Biochemist: A tyrosine sits among other aromatic rings on a helix of our target, an archaeal N-acetyltransferase domain-containing protein. The binder is a 70-residue minibinder.

Target: MKIRRATMEDFEKLKEIKILSKNEEIKYSNTLNPISENKEIYYFYLKKDLTYKNRGVFIALDDNKVIGIILAQYFKPLVISKYSKKGYISNLYILKSHRRKKIGVKLAEHALKWLKKNNVGHVNLEIHVDNKAALKLYNKLGFKDYTVKLAKEI

Starting binder: QKSIEEILEQLFQASPDDLEEIGREAYHSLKSPEEKEEFIQRAMDYAVQYDREKSYEIAKIFYKLEKEDQ

Modelled complex:
Amino acid sequence: MKIRRATMEDFEKLKEIKILSKNEEIKYSNTLNPISENKEIYYFYLKKDLTYKNRGVFIALDDNKVIGIILAQYFKPLVISKYSKKGYISNLYILKSHRRKKIGVKLAEHALKWLKKNNVGHVNLEIHVDNKAALKLYNKLGFKDYTVKLAKEI
Amino acid sequence: QKSIEEILEQLFQASPDDLEEIGREAYHSLKSPEEKEEFIQRAMDYAVQYDREKSYEIAKIFYKLEKEDQ
Repeated sequence: MKIRRATMEDFEKLKEIKILSKNEEIKYSNTLNPISENKEIYYFYLKKDLTYKNRGVFIALDDNKVIGIILAQYFKPLVISKYSKKGYISNLYILKSHRRKKIGVKLAEHALKWLKKNNVGHVNLEIHVDNKAALKLYNKLGFKDYTVKLAKEI
Repeated sequence: QKSIEEILEQLFQASPDDLEEIGREAYHSLKSPEEKEEFIQRAMDYAVQYDREKSYEIAKIFYKLEKEDQ
């Protein structure tokens, strides 16, 4: 198994895992309306994730098959911040057939190393409360609760 | 005459119902493809630090606008 940053040369082989990742994310969005079933929007933003200098798509490969993906990005905050750069991690997804092999931890560690190399001092992410596996993974990596979103039907 | 920062703030303060109109006006107020690309990149960067759900709506708007601009 190998982990590396993806480029546009990987675009076509990343389409399937990108859709799988989004389908799993939608599963946790019971209180949100589906925004789009148009796969072309996901491919449009995959291209930007692969080409923007401040974004890194990291992939896990098993015999040239993409088995895992994570997105890391950094940006200059628009408002006053003690950090010159902030980071964000999203879209961690491992093929069901390759889970429970610490691939997610390795991808997340690779993303954090890349962010640190780019002088990022503060990293955020969002996880649905029902995604216990991701919560446990990121807690072991030292992430702490930062904000809480609450919702109520009326 | 508005800076990209001012345009971004207006976009992210917009109500859901006004979001596409404001995004479209902001996009077309920029003269060059380079400025439009910078706007999209910064809007998506700003969205993740502010409102993730709004970031998806904004992504749909920019997809439409870039398709129209072709």

Structural biologist: That is the target's Tyr45, and the binder's third and fourth helices lie around it. All structures and outcomes here are computed, with nothing measured.

Biochemist: What happens with tyrosine in place of the binder's Met44, phenylalanine in place of Glu53 and methionine in place of Glu57?

Structural biologist: The calculation has no real preference, so the starting design stays. Tyr44 keeps methionine's contact with the target's Tyr45 and adds hydrogen bonds to its Asp49 and Arg55, without evident benefit. Positions 53 and 57 make no lasting contact either way.

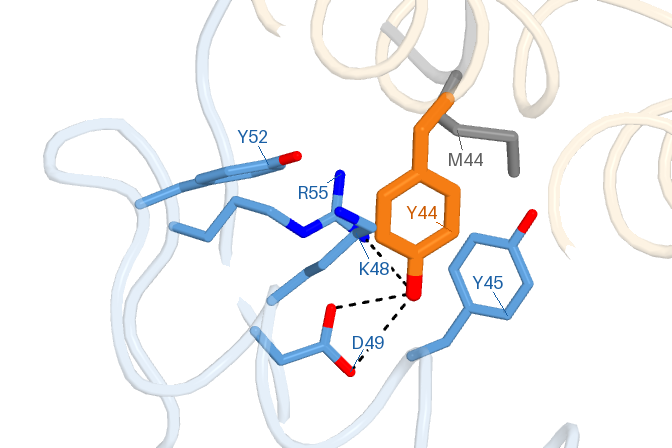
Tyrosine in place of Met44 near target Tyr45, Asp49 and Arg55, with the old side chain gray, the new orange and the target blue. Throughout, dashed lines are the polar contacts of just the one model drawn; the text counts only contacts that most of the models share.

Biochemist: And threonine in place of Val48, on the third helix?

Structural biologist: It is favored by the calculation and carried forward. Valine rests against the target's Gln73, Phe75 and Tyr88. Threonine, similar in shape, keeps both ring contacts and hydrogen-bonds to Gln73, so a hydroxyl probably suits this partly polar spot.

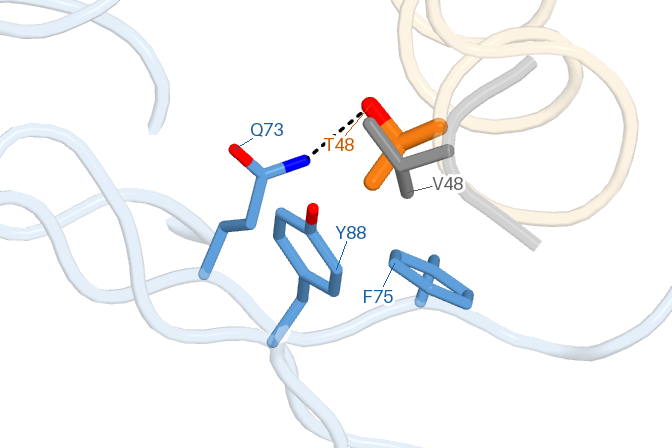
Threonine in place of Val48, with target Gln73, Phe75 and Tyr88.

Biochemist: Glutamine in place of the binder's Asp45?

Structural biologist: Binding becomes much less likely, by the model. Aspartate forms a salt bridge with the target's Arg55 and a hydrogen bond with its Asn54. The longer, neutral glutamine loses both, retaining only contact with Phe75, which likely explains the drop.

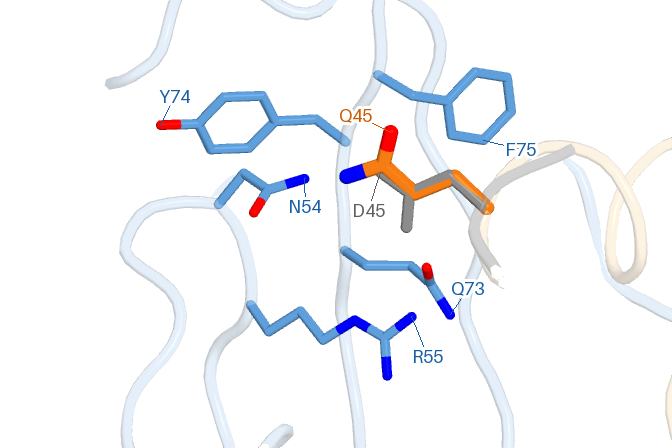
Glutamine in place of Asp45, with target Asn54, Arg55 and Phe75.

Biochemist: What about histidine in place of Leu8, valine in place of Tyr46 and histidine in place of Tyr56?

Structural biologist: The calculation strongly disfavors that variant. Position 8 has no stable contact before or after, and Val46 still meets the target's Leu78. His56, however, leaves the target's Ile41 and Tyr42 and merely grazes Lys22. That lost packing is a suspect, though the changes are not separated.

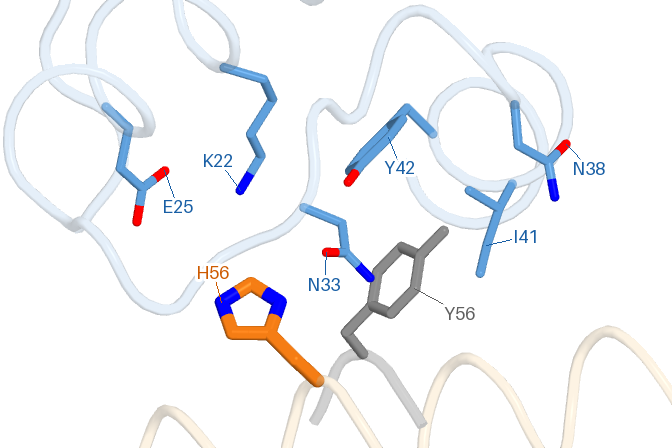
Histidine in place of Tyr56, with target Lys22, Ile41 and Tyr42.

Biochemist: Alanine in place of the binder's Arg42?

Structural biologist: Predicted binding is about unchanged, and the change is not kept. Neither side chain has a persistent partner on the target.

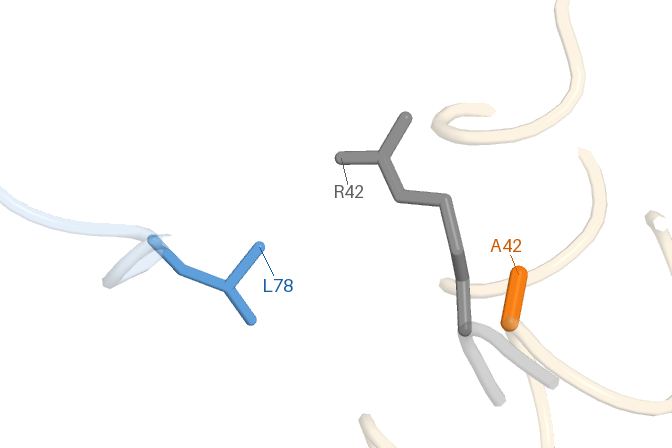
Alanine in place of Arg42, with target Leu78.

Biochemist: Alanine in place of Phe62, on the fourth helix?

Structural biologist: By the model, this variant is less likely to bind. Both residues touch the target's Phe44, but a methyl group presumably covers that ring less well than another ring does.

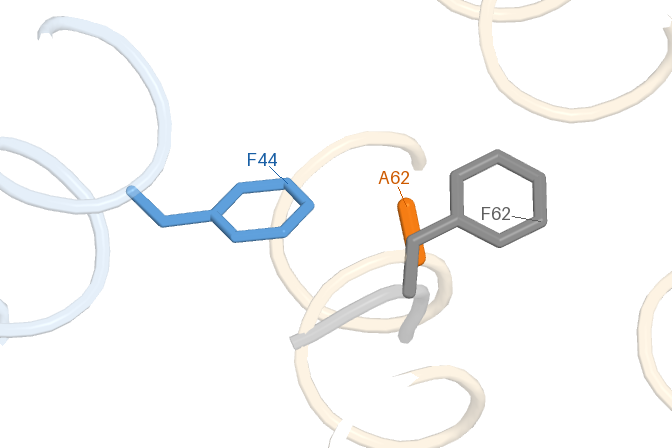
Alanine in place of Phe62, with target Phe44.

Biochemist: Suppose we have phenylalanine in place of Met44, glycine in place of Glu53 and phenylalanine in place of Tyr56.

Structural biologist: The calculation favors the trio, which becomes the best design so far. The binder's new Phe44 keeps contact with the target's Tyr45 and Lys48, gives up Arg55 and reaches the target's own Phe44. Phe56 lies against Ile41 and Tyr42 as tyrosine does, and position 53 stays clear of the target. Added ring packing may help, but no single change can take the credit.

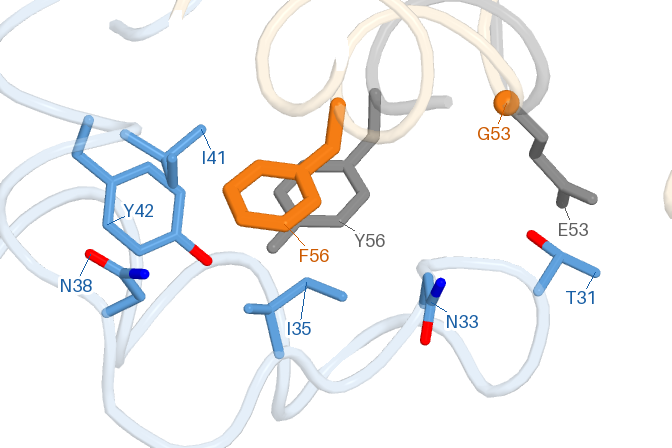
Phenylalanine in place of Tyr56 and glycine in place of Glu53, with target Asn38, Ile41 and Tyr42.

Biochemist: Isoleucine in place of the binder's Ser55?

Structural biologist: That is more likely to bind, by the model, and we carry it forward. Serine scarcely reaches the target's Tyr45, whereas isoleucine sits against the ring, plausibly burying more nonpolar surface. Thr48 loses its hydrogen bond to the target's Gln73, so that bond appears dispensable.

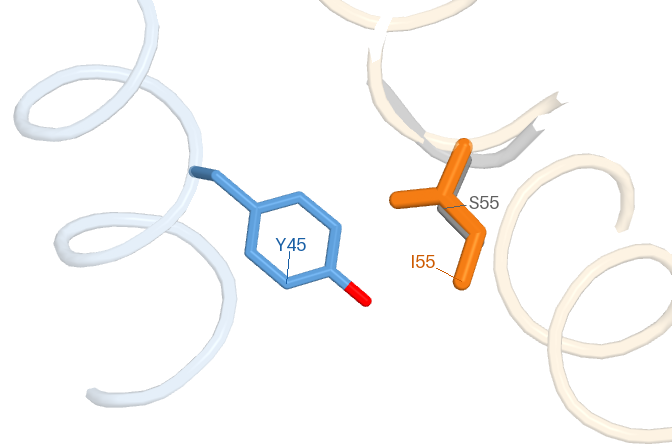
Isoleucine in place of Ser55, with target Tyr45.

Biochemist: Now methionine in place of Glu37, leucine in place of Tyr50 and methionine in place of Phe56?

Structural biologist: Together they are heavily disfavored by the calculation. Met37 stays by the target's Tyr52 but cannot keep glutamate's salt bridge to Lys48. Leu50 still touches the target's Leu78, without tyrosine's hydrogen bond to its backbone. Met56 trades the target's Asn38 and Ile41 for Tyr45. Any of these could contribute.

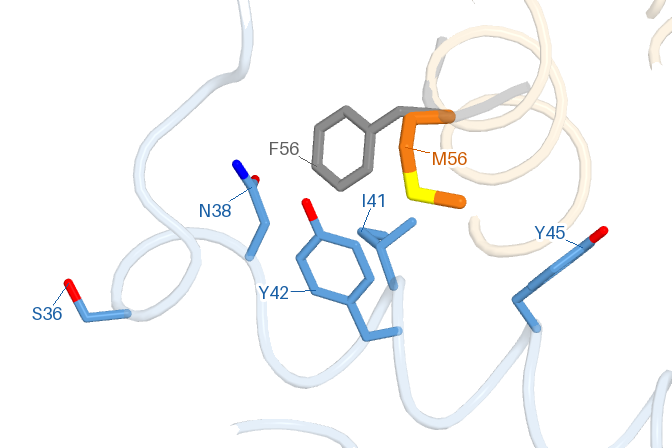
Methionine in place of Phe56, with target Asn38, Ile41, Tyr42 and Tyr45.

Biochemist: Tryptophan in place of Arg52, aspartate in place of Tyr63 and isoleucine in place of Glu66?

Structural biologist: The model makes binding far less likely and cannot place this variant reliably, so its contacts are unknown. The changes remove the partners in two salt bridges, Arg52 to the target's Glu126 and Glu66 to its Lys48. They also put a charge where a ring covers the target's Glu40, Ile41 and Phe44.

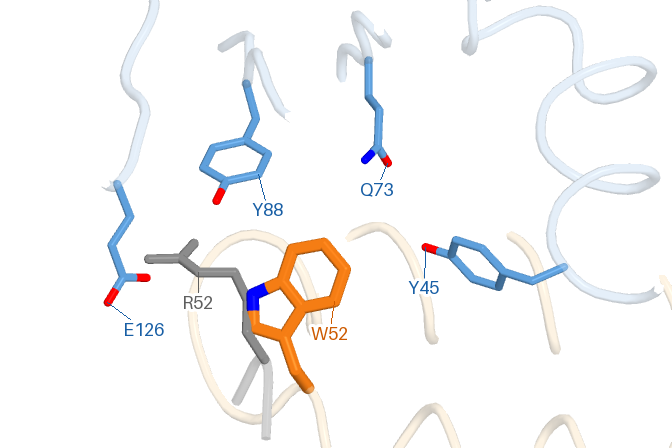
Tryptophan in place of Arg52, laid onto the earlier design's pose, with target Tyr88 and Glu126.

Biochemist: Valine in place of the binder's Asp45?

Structural biologist: It is sharply disfavored by the calculation. Like glutamine, valine touches the target's Phe75 but loses the links to Asn54 and Arg55. A polar and a nonpolar replacement faring alike suggests that the carboxylate matters.

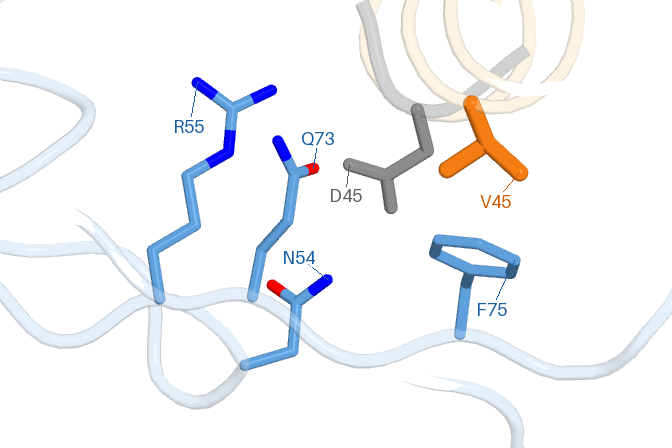
Valine in place of Asp45, with target Asn54, Arg55 and Phe75.

Biochemist: How about phenylalanine in place of Glu37, glutamine in place of Arg52 and lysine in place of Ala59?

Structural biologist: This variant is much less likely to bind, by the model. Phe37 loses the salt bridge to the target's Lys48 and the hydrogen bond to Tyr52. Gln52 still hydrogen-bonds to the target's Tyr88 but has no charge for Glu126. Lys59 meets the target's Tyr45, while Ile55 loses that contact and Asp45 loses its salt bridge. The cost may be shared.

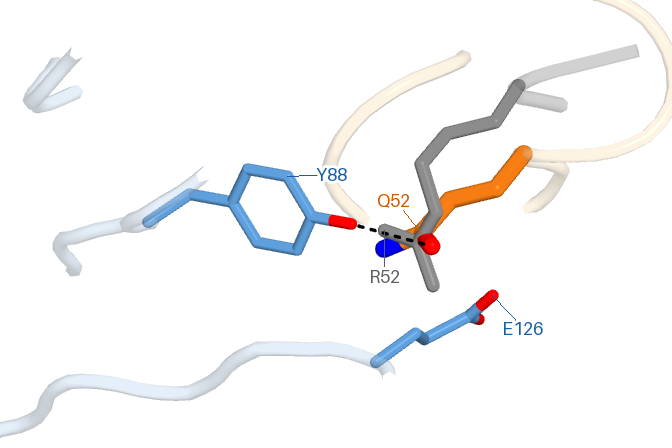
Glutamine in place of Arg52, with target Tyr88 and Glu126.

Biochemist: Proline in place of Glu37, asparagine in place of Ile55 and tryptophan in place of Tyr63?

Structural biologist: The calculation disfavors them by a wide margin. Pro37 gives up the target's Lys48, hardly reaches Tyr52 and may strain its own helix. Asn55 only brushes the target's Tyr45. Trp63 keeps tyrosine's partners, so the contacts point more toward the other two changes.

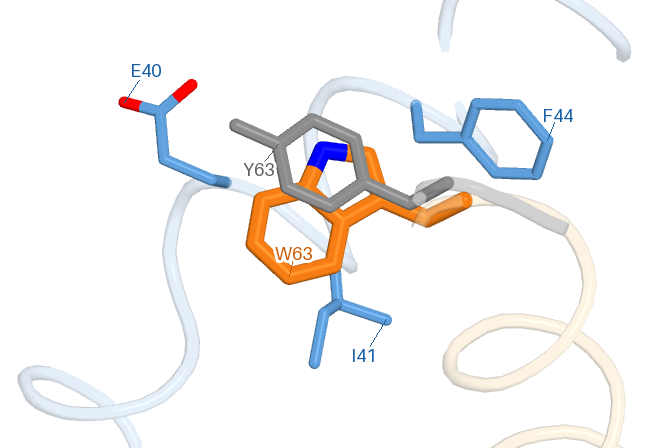
Tryptophan in place of Tyr63, with target Glu40, Ile41 and Phe44.

Biochemist: Histidine in place of Tyr63, alone?

Structural biologist: The variant is about as likely to bind, by the model, and tyrosine stays. The smaller ring keeps the target's Ile41 and Phe44 while losing Glu40, a contact that seems to matter little.

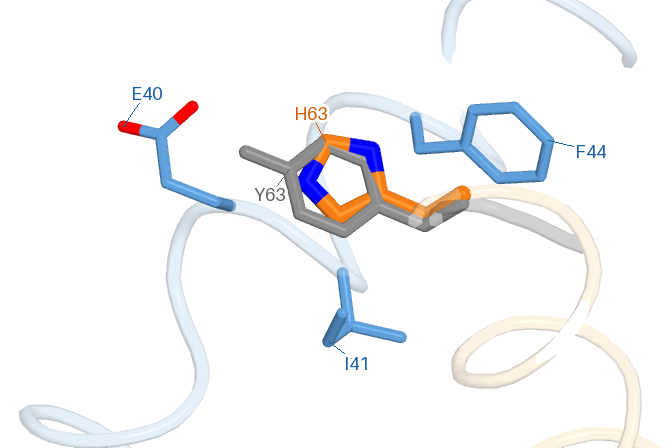
Histidine in place of Tyr63, with target Glu40, Ile41 and Phe44.

Biochemist: Proline in place of Asp45, asparagine in place of Ile55 and leucine in place of Phe56?

Structural biologist: That set is strongly disfavored by the calculation, with no trustworthy placement on the target. It removes the carboxylate facing the target's Arg55, the nonpolar partner of Tyr45 and the ring against Ile41 and Tyr42. Their separate effects are unknown.

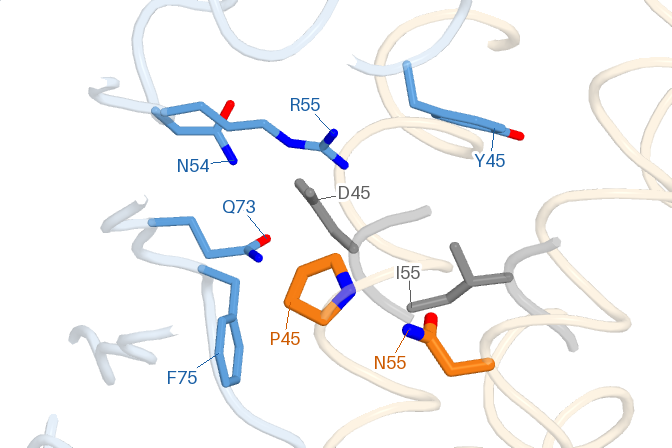
Proline in place of Asp45 and asparagine in place of Ile55, with target Tyr45, Asn54 and Arg55.

Biochemist: Tryptophan in place of the binder's Ile40?

Structural biologist: By the model, binding is far less likely. Isoleucine lightly touches the target's Lys48 and Tyr52, and tryptophan just skims Tyr52. The binder's Phe44 also parts from the target's Phe44. Bulk may disturb nearby packing, but the contacts do not fully explain so large a drop.

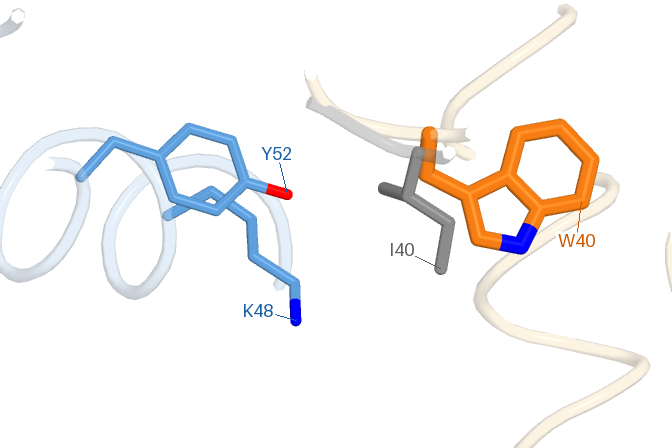
Tryptophan in place of Ile40, with target Lys48 and Tyr52.

Biochemist: Which design comes out best overall?

Structural biologist: The one carrying Phe44, Thr48, Gly53, Ile55 and Phe56. The calculation greatly favors it over the start and is confident of its interface.

Final binder: QKSIEEILEQLFQASPDDLEEIGREAYHSLKSPEEKEEFIQRAFDYATQYDRGKIFEIAKIFYKLEKEDQ

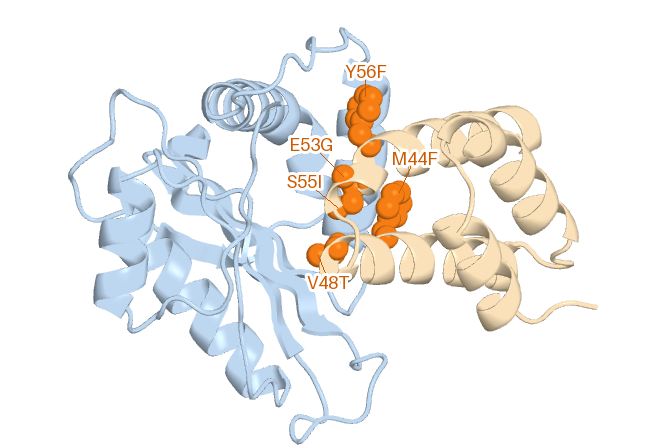
The final complex, target pale blue and binder pale orange, with side chains that differ from the start as orange spheres.

Biochemist: So what does this target want?

Structural biologist: The predictions favor nonpolar cover for the target's Ile41, Tyr42, Phe44 and Tyr45: isoleucine at binder position 55 and rings at 62 and, less certainly, 44, 56 and 63. They favor a small hydroxyl-bearing residue at 48, and aspartate at 45 facing the target's Asn54 and Arg55. The binder's Glu37, Arg52 and Glu66 supply further salt bridges, while Tyr46 and Tyr50 meet the target's Leu78, though all five change only alongside other residues. The predictions argue against removing the charge at 45, shrinking 62 to alanine or putting tryptophan at 40.